Student: The target is the cold shock-like protein CspA from Shewanella violacea: MSDSNTGTVKWFNEDKGFGFLTQDNGGADVFVHFRAIASEGFKTLDEGQKVTFEVEQGPKGLQASNVIAL
The starting binder is an antibody Fv: VH: QVQLVQSGAEVKKPGSSVKVSCKASGYTRNLRAIHWVRQAPGQGLEWMGEIDFKTGTADYNQRFKGRVTITADESTSTAYMELSSLRSEDTAVYYCARFVLKRGDMQMIWGQGTLVTVSS VL: DIVMTQTPLSLSVTPGQPASISCRSSQSVVNEQGLTFLHWYLQKPGQSPQLLIYEASNRLSGVPDRFSGSGSGTDFTLKISRVEAEDVGVYYCMQLLETPITFGQGTKLEIK

Co-folded model of the target and the binder:
Amino acid sequence: MSDSNTGTVKWFNEDKGFGFLTQDNGGADVFVHFRAIASEGFKTLDEGQKVTFEVEQGPKGLQASNVIAL
Amino acid sequence: QVQLVQSGAEVKKPGSSVKVSCKASGYTRNLRAIHWVRQAPGQGLEWMGEIDFKTGTADYNQRFKGRVTITADESTSTAYMELSSLRSEDTAVYYCARFVLKRGDMQMIWGQGTLVTVSS
Amino acid sequence: DIVMTQTPLSLSVTPGQPASISCRSSQSVVNEQGLTFLHWYLQKPGQSPQLLIYEASNRLSGVPDRFSGSGSGTDFTLKISRVEAEDVGVYYCMQLLETPITFGQGTKLEIK
């Protein structure tokens, strides 16, 4: 079974290096730190961009890993 | 290469205005915030404000009490900072700066600085 | 406004000896996600500032491992384990949790 989730970038702040994703499955919004973006080059996400990601329970709520822009 | 290039040094009289430009190049996709920071001779760094290139929205340090206006031209990737009612204490180097996220690092790119001298 | 206070304001250090710079914020610079919005910069003579450490403790690629950052909440420390001649300049802490973005006063590091 794939553990990847799909969703959409809700917003991302390049100055602060984090943002939030909405989940297609209707779950809670997911925190994303720029280091979780699986890009070799510039690490940014655009509001409304479709993504795949893994979800983990972090100390402050749901957090994303292995975020890939589609 | 990601760069910010600023306009040249200026000499101004008290009471006048100065407008400094800052052109971004090298990575301008989704160019967002450009920050303005100044440094008086022998002094520390003072944030003046920022502009978001996409929304055109500026946020200012209230210390300047409406004397600063920051604007952006997205088509040329150029930000502008205008400081009015100049005083001798406004003599400083004015920097523009932006954050860039690359290869697991957060980087801050600074312009070369623009010296503004205010003297009678 | 979040006030950033650095101590000391100047250091004179014998090459090869350690240096430690403190930065205290008037309120927490940690957001509700647990991220710490405290960065350290070095401004070498005649140059623009350059980022050394982001988010209190993350060393930028290319910054020597003799530099380290630590702390949380309101108290932060930059340490240089063995000072070298190239480390001369003014060190600033900066918060960007909220605007206005504010800097510490700077700590001038000189070689004795």
Where does it sit?

Tutor: It covers an aromatic strand surface including F18, F20, F31 and H33, the helical F34 and R35, and loops around D15 and F42. All structures and binding effects here are predictions, not measurements. Numbering runs sequentially along each chain. Binder residues are marked heavy or light, and unmarked residues are the target's.

Student: What happens with heavy N30A, heavy E50K and heavy L101W together?

Tutor: Heavy N30 hydrogen-bonds to D46, heavy E50 lies near the like-charged D15, and heavy L101 contacts F12, E14, G17, F34 and K43. Predicted affinity is about level, so the starting design stays. The lysine forms a salt bridge with D15 and the tryptophan keeps a backbone bond to K43, but the alanine loses the D46 bond. Gains and losses may cancel.

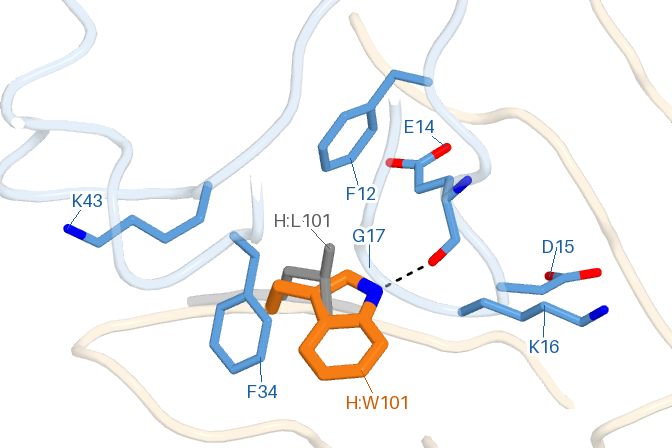
Heavy L101W near target F12, E14, F34 and K43, with the old side chain gray, the new one orange and target residues blue. Only one of the repeated predictions is pictured each time, with dashes for its possible hydrogen bonds; the text goes by what most predictions agree on, which may be fewer bonds.

Student: And heavy F99K with heavy M106L?

Tutor: These CDR-H3 residues rest against D15 and F34 respectively. The pair lowers predicted affinity and is dropped. Both contacts persist, but the lysine bonds to the backbone of D15 without forming a salt bridge, and two light-chain residues lose K16, which may contribute.

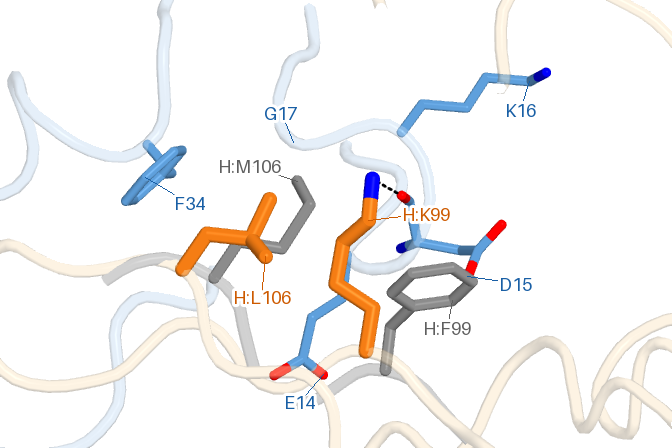
Heavy F99K and heavy M106L beside target D15, K16 and F34.

Student: What about heavy N30H with light L97H?

Tutor: Heavy N30 bonds to D46, and the backbone of light L97 to K16. Predicted affinity hardly moves, so neither is kept. Heavy H30 bonds to E14 and the L45 backbone, perhaps offset by lost packing on F42 elsewhere. Light H97 retains the backbone bond.

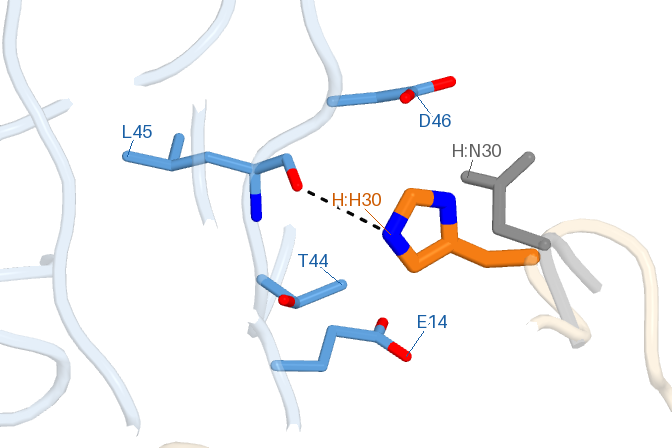
Heavy N30H among target E14, T44, L45 and D46.

Student: What does heavy K102F do alone?

Tutor: This CDR-H3 lysine lies against F42. Predicted affinity is higher, making this the best design so far. The phenylalanine covers both G41 and F42, and a flat ring probably suits that glycine and aromatic patch better than a flexible, charged chain.

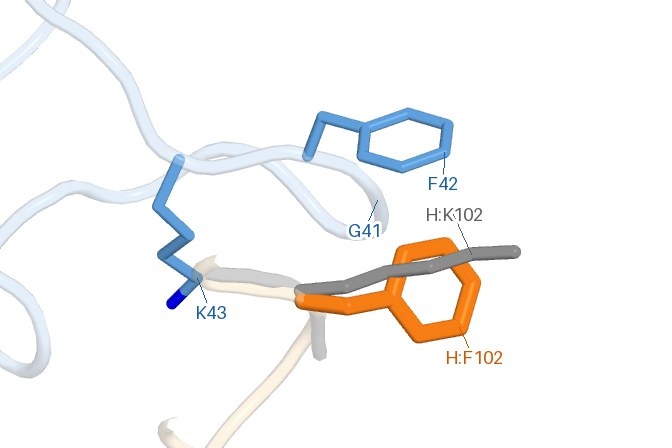
Heavy K102F beside target G41, F42 and K43.

Student: Building on that, how does light Q33Y fare?

Tutor: The glutamine, in CDR-L1, touches F20 and F31. Predicted affinity is slightly lower, so the glutamine stays. The tyrosine adds F18 while heavy M106 loses K16, and these contacts don't clearly explain the dip.

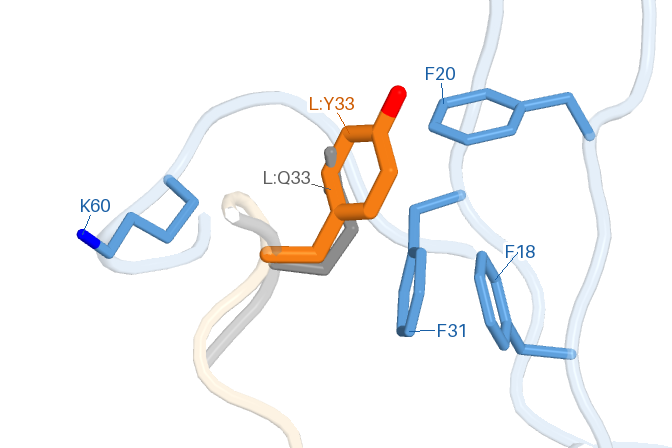
Light Q33Y with target F18, F20 and F31.

Student: Suppose heavy F99K comes with light G34E?

Tutor: Heavy F99 packs against D15, while light G34 only grazes K60. This round gives lower predicted affinity and is discarded. The glutamate makes a salt bridge with K60, and the lysine again bonds to the D15 backbone. Heavy F99K is common to two setbacks, making it the suspect, though neither isolates it.

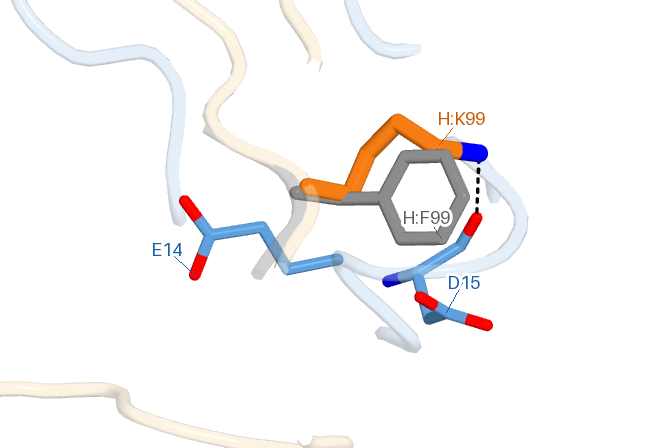
Heavy F99K next to target E14 and D15.

Student: And light G34Q by itself?

Tutor: Starting from the same faint contact with K60, predicted affinity is essentially unchanged, and the glycine remains. The glutamine does lean on K60, but touching that flexible loop side chain seems to add little.

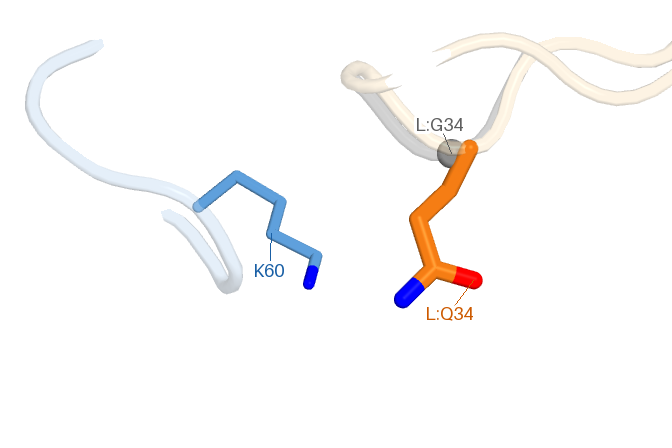
Light G34Q beside target K60.

Student: What follows from heavy H35D and light E55N?

Tutor: Heavy H35 hydrogen-bonds to D15, and light E55 to target H33. Predicted affinity comes out lower, so both originals stay. The aspartate puts negative charge beside D15, and the asparagine makes no lasting contact. Repulsion and the lost bonds are plausible causes, in unknown shares.

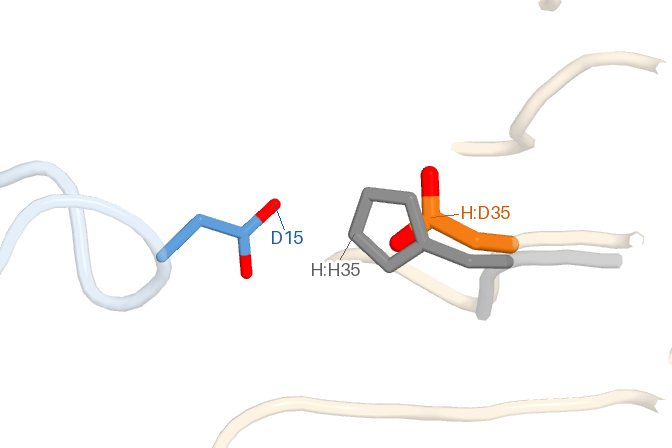
Heavy H35D beside target D15.

Student: How about heavy Y27S?

Tutor: This CDR-H1 tyrosine sits against F42. There is little change in predicted affinity, and the mutation is left behind. Serine still touches F42, suggesting that a ring is dispensable here.

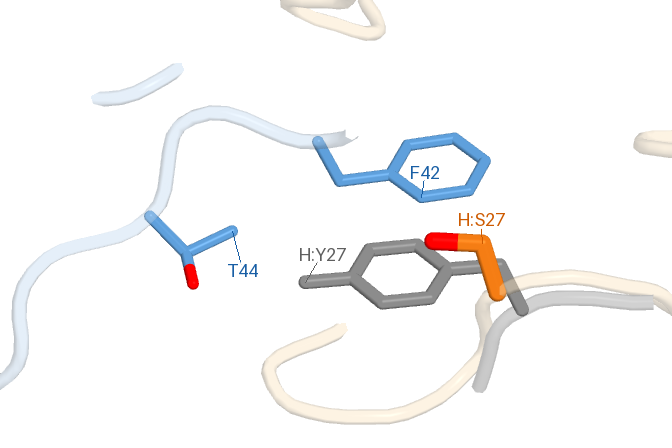
Heavy Y27S near target F42 and T44.

Student: What of heavy A33K, heavy K54R and light L97H?

Tutor: Heavy A33 just brushes D15, heavy K54 has no stable contact, and light L97 bonds to K16 through its backbone. Together the mutations give higher predicted affinity, and all three carry forward. Heavy K33 packs against D15, heavy R54 forms a salt bridge with D46, and light H97 keeps the backbone bond. Better reach of positive side chains toward acidic loops may explain it, but no single mutation can take the credit.

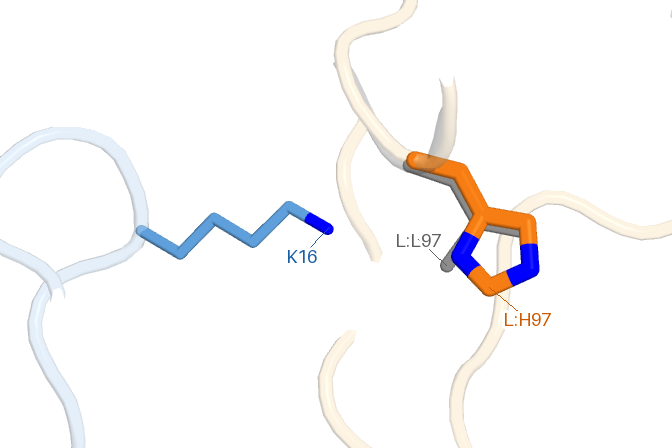
Light L97H beside target K16.

Student: And heavy F102Y with heavy R103H?

Tutor: Heavy F102 covers G41 and F42, and heavy R103 pairs backbone to backbone with G41. Predicted affinity roughly matches the best design so far, which stands. Both interactions survive, and the histidine adds a bond to G41. Tyrosine apparently serves much as phenylalanine does.

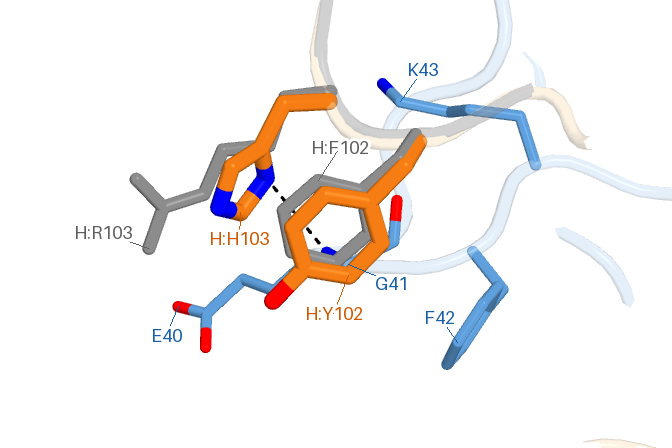
Heavy F102Y and heavy R103H along target E40, G41 and F42.

Student: What does light L96H change?

Tutor: The CDR-L3 leucine touches D15. Predicted affinity holds about steady, so the leucine is retained. Histidine trades that packing for a hydrogen bond to the D15 backbone, seemingly an even exchange.

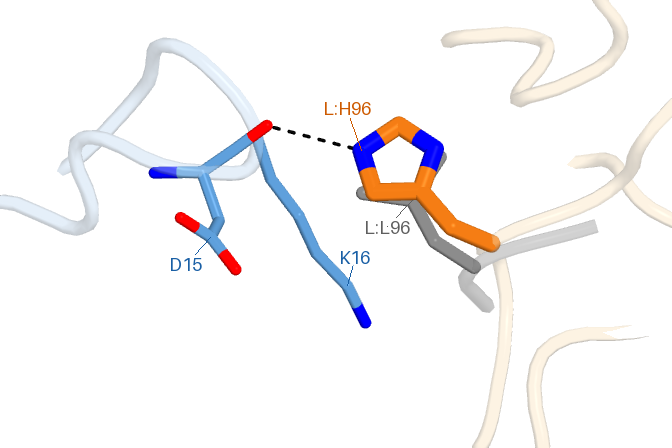
Light L96H near target D15 and K16.

Student: How do heavy E50H, heavy F102Q and heavy G104I do?

Tutor: Heavy E50 is near D15, heavy F102 lies on G41 and F42, and the backbone of heavy G104 bonds to R35. Predicted affinity is far lower, and the set is rejected. The binder shifts: the histidine has no steady partner, the glutamine moves to K43, and the isoleucine meets S39 and K43. Heavy V2 and heavy Y27 also leave F42. Losing the ring, adding a branched side chain at the glycine, or both may unseat the loop.

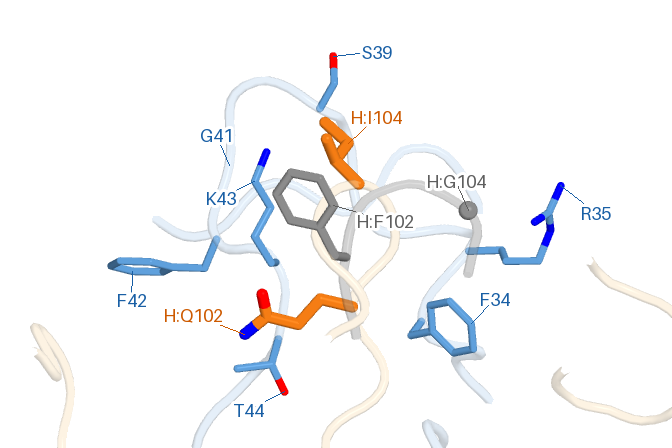
Heavy F102Q and heavy G104I among target R35, S39, F42 and K43.

Student: What about heavy R103G with heavy G104N?

Tutor: The old residues use their backbones to bond to G41 and R35 respectively. Predicted affinity is slightly higher, so this becomes the best design so far. Both bonds remain, both new residues hydrogen-bond to K43, and the asparagine also rests on R35. Glycine's flexibility may help the polar neighbour settle, though their effects aren't separated.

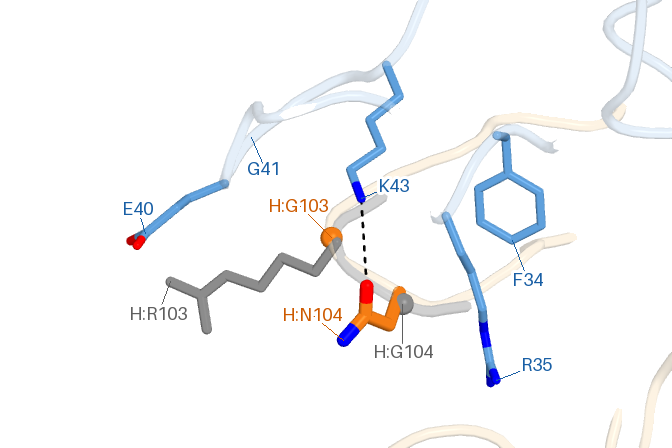
Heavy R103G and heavy G104N with target R35, G41 and K43.

Student: And heavy T57E, heavy M106L and light L96N?

Tutor: Heavy T57 has no regular contact, heavy M106 touches K16 and F34, and light L96 touches D15. The round leaves predicted affinity about the same, and nothing is adopted. The glutamate finds no partner, the leucine keeps both contacts, and the asparagine only skims D15 and K16. These positions seem tolerant.

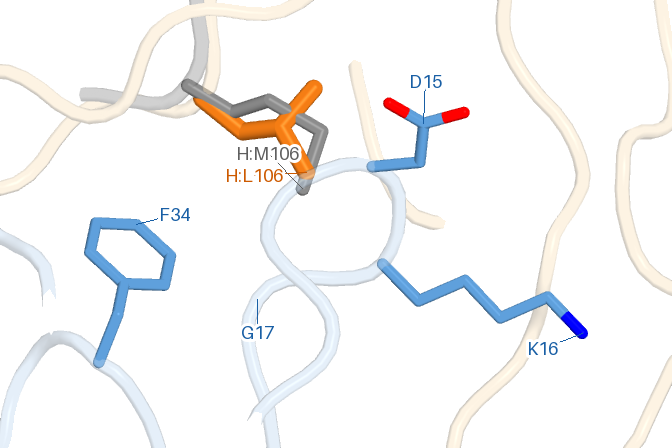
Heavy M106L near target K16 and F34.

Student: What if heavy M106L comes alone?

Tutor: The methionine again starts against K16 and F34. Predicted affinity is similar, so it stays. Leucine holds only F34 here, which apparently suffices. That adds to the suspicion of heavy F99K in the second round, although the surrounding design differs.

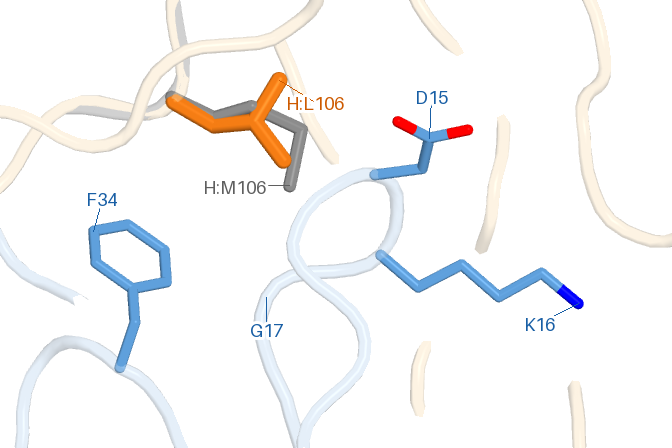
Heavy M106L with target D15, K16, G17 and F34.

Student: How does heavy F102L with heavy G103Q turn out?

Tutor: Heavy F102 lies over G41 and F42, while the backbone of heavy G103 bonds to G41 and K43. Lower predicted affinity rules the pair out. The new residues keep those contacts, but heavy N104 loses its bond to K43 and light Y54 leaves F34. Leucine may be a poorer fit than a ring, or glutamine may constrain the loop.

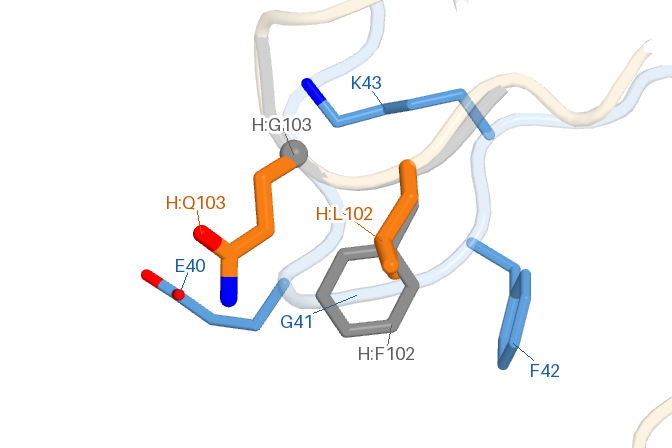
Heavy F102L and heavy G103Q beside target G41, F42 and K43.

Student: Which design is best overall?

Tutor: The one carrying heavy A33K, heavy K54R, heavy K102F, heavy R103G, heavy G104N and light L97H. Its predicted affinity is far higher than the start's, and its interface is modelled with confidence.
Its sequence is: VH: QVQLVQSGAEVKKPGSSVKVSCKASGYTRNLRKIHWVRQAPGQGLEWMGEIDFRTGTADYNQRFKGRVTITADESTSTAYMELSSLRSEDTAVYYCARFVLFGNDMQMIWGQGTLVTVSS VL: DIVMTQTPLSLSVTPGQPASISCRSSQSVVNEQGLTFLHWYLQKPGQSPQLLIYEASNRLSGVPDRFSGSGSGTDFTLKISRVEAEDVGVYYCMQLHETPITFGQGTKLEIK

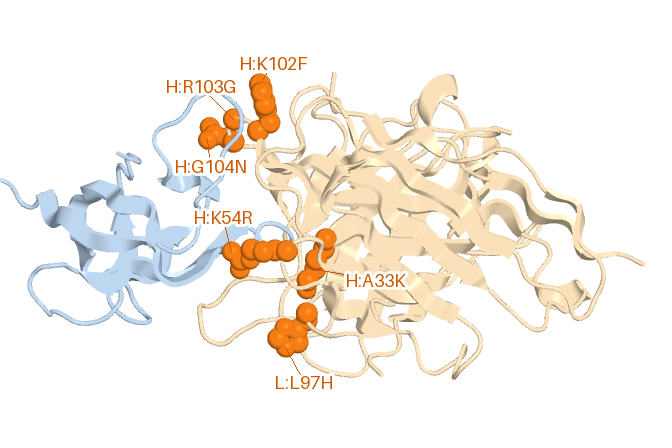
The whole final complex, with the target pale blue, the binder pale orange and side chains that differ from the start as orange spheres.

Student: So what does this target want from a binder?

Tutor: The predictions favor a CDR-H3 that lies along G41, F42 and K43, held by backbone bonds. An aromatic ring at heavy 102 has the clearest support. Around it, hydrophobic heavy L101 reaches F12 and F34, glycine and asparagine together suit heavy 103 and 104, and heavy 106 takes methionine or leucine. Light Q33, light L35 and light F37 cover the aromatic strands, with light Y54 on F34 and R35, and light E55 bonding to target H33.

Near the acidic loops, they favor keeping heavy H35 and heavy F99 on D15. Basic heavy K33 and heavy R54 are favored as a set with light H97, the arginine pairing with E47 in the final model.

They argue against lysine at heavy 99, against aspartate at heavy 35 combined with losing light E55, and against removing the heavy 102 ring while enlarging a nearby glycine. An extra contact alone, such as tyrosine at light 33 reaching F18 or glutamine at light 34 reaching K60, need not raise predicted affinity.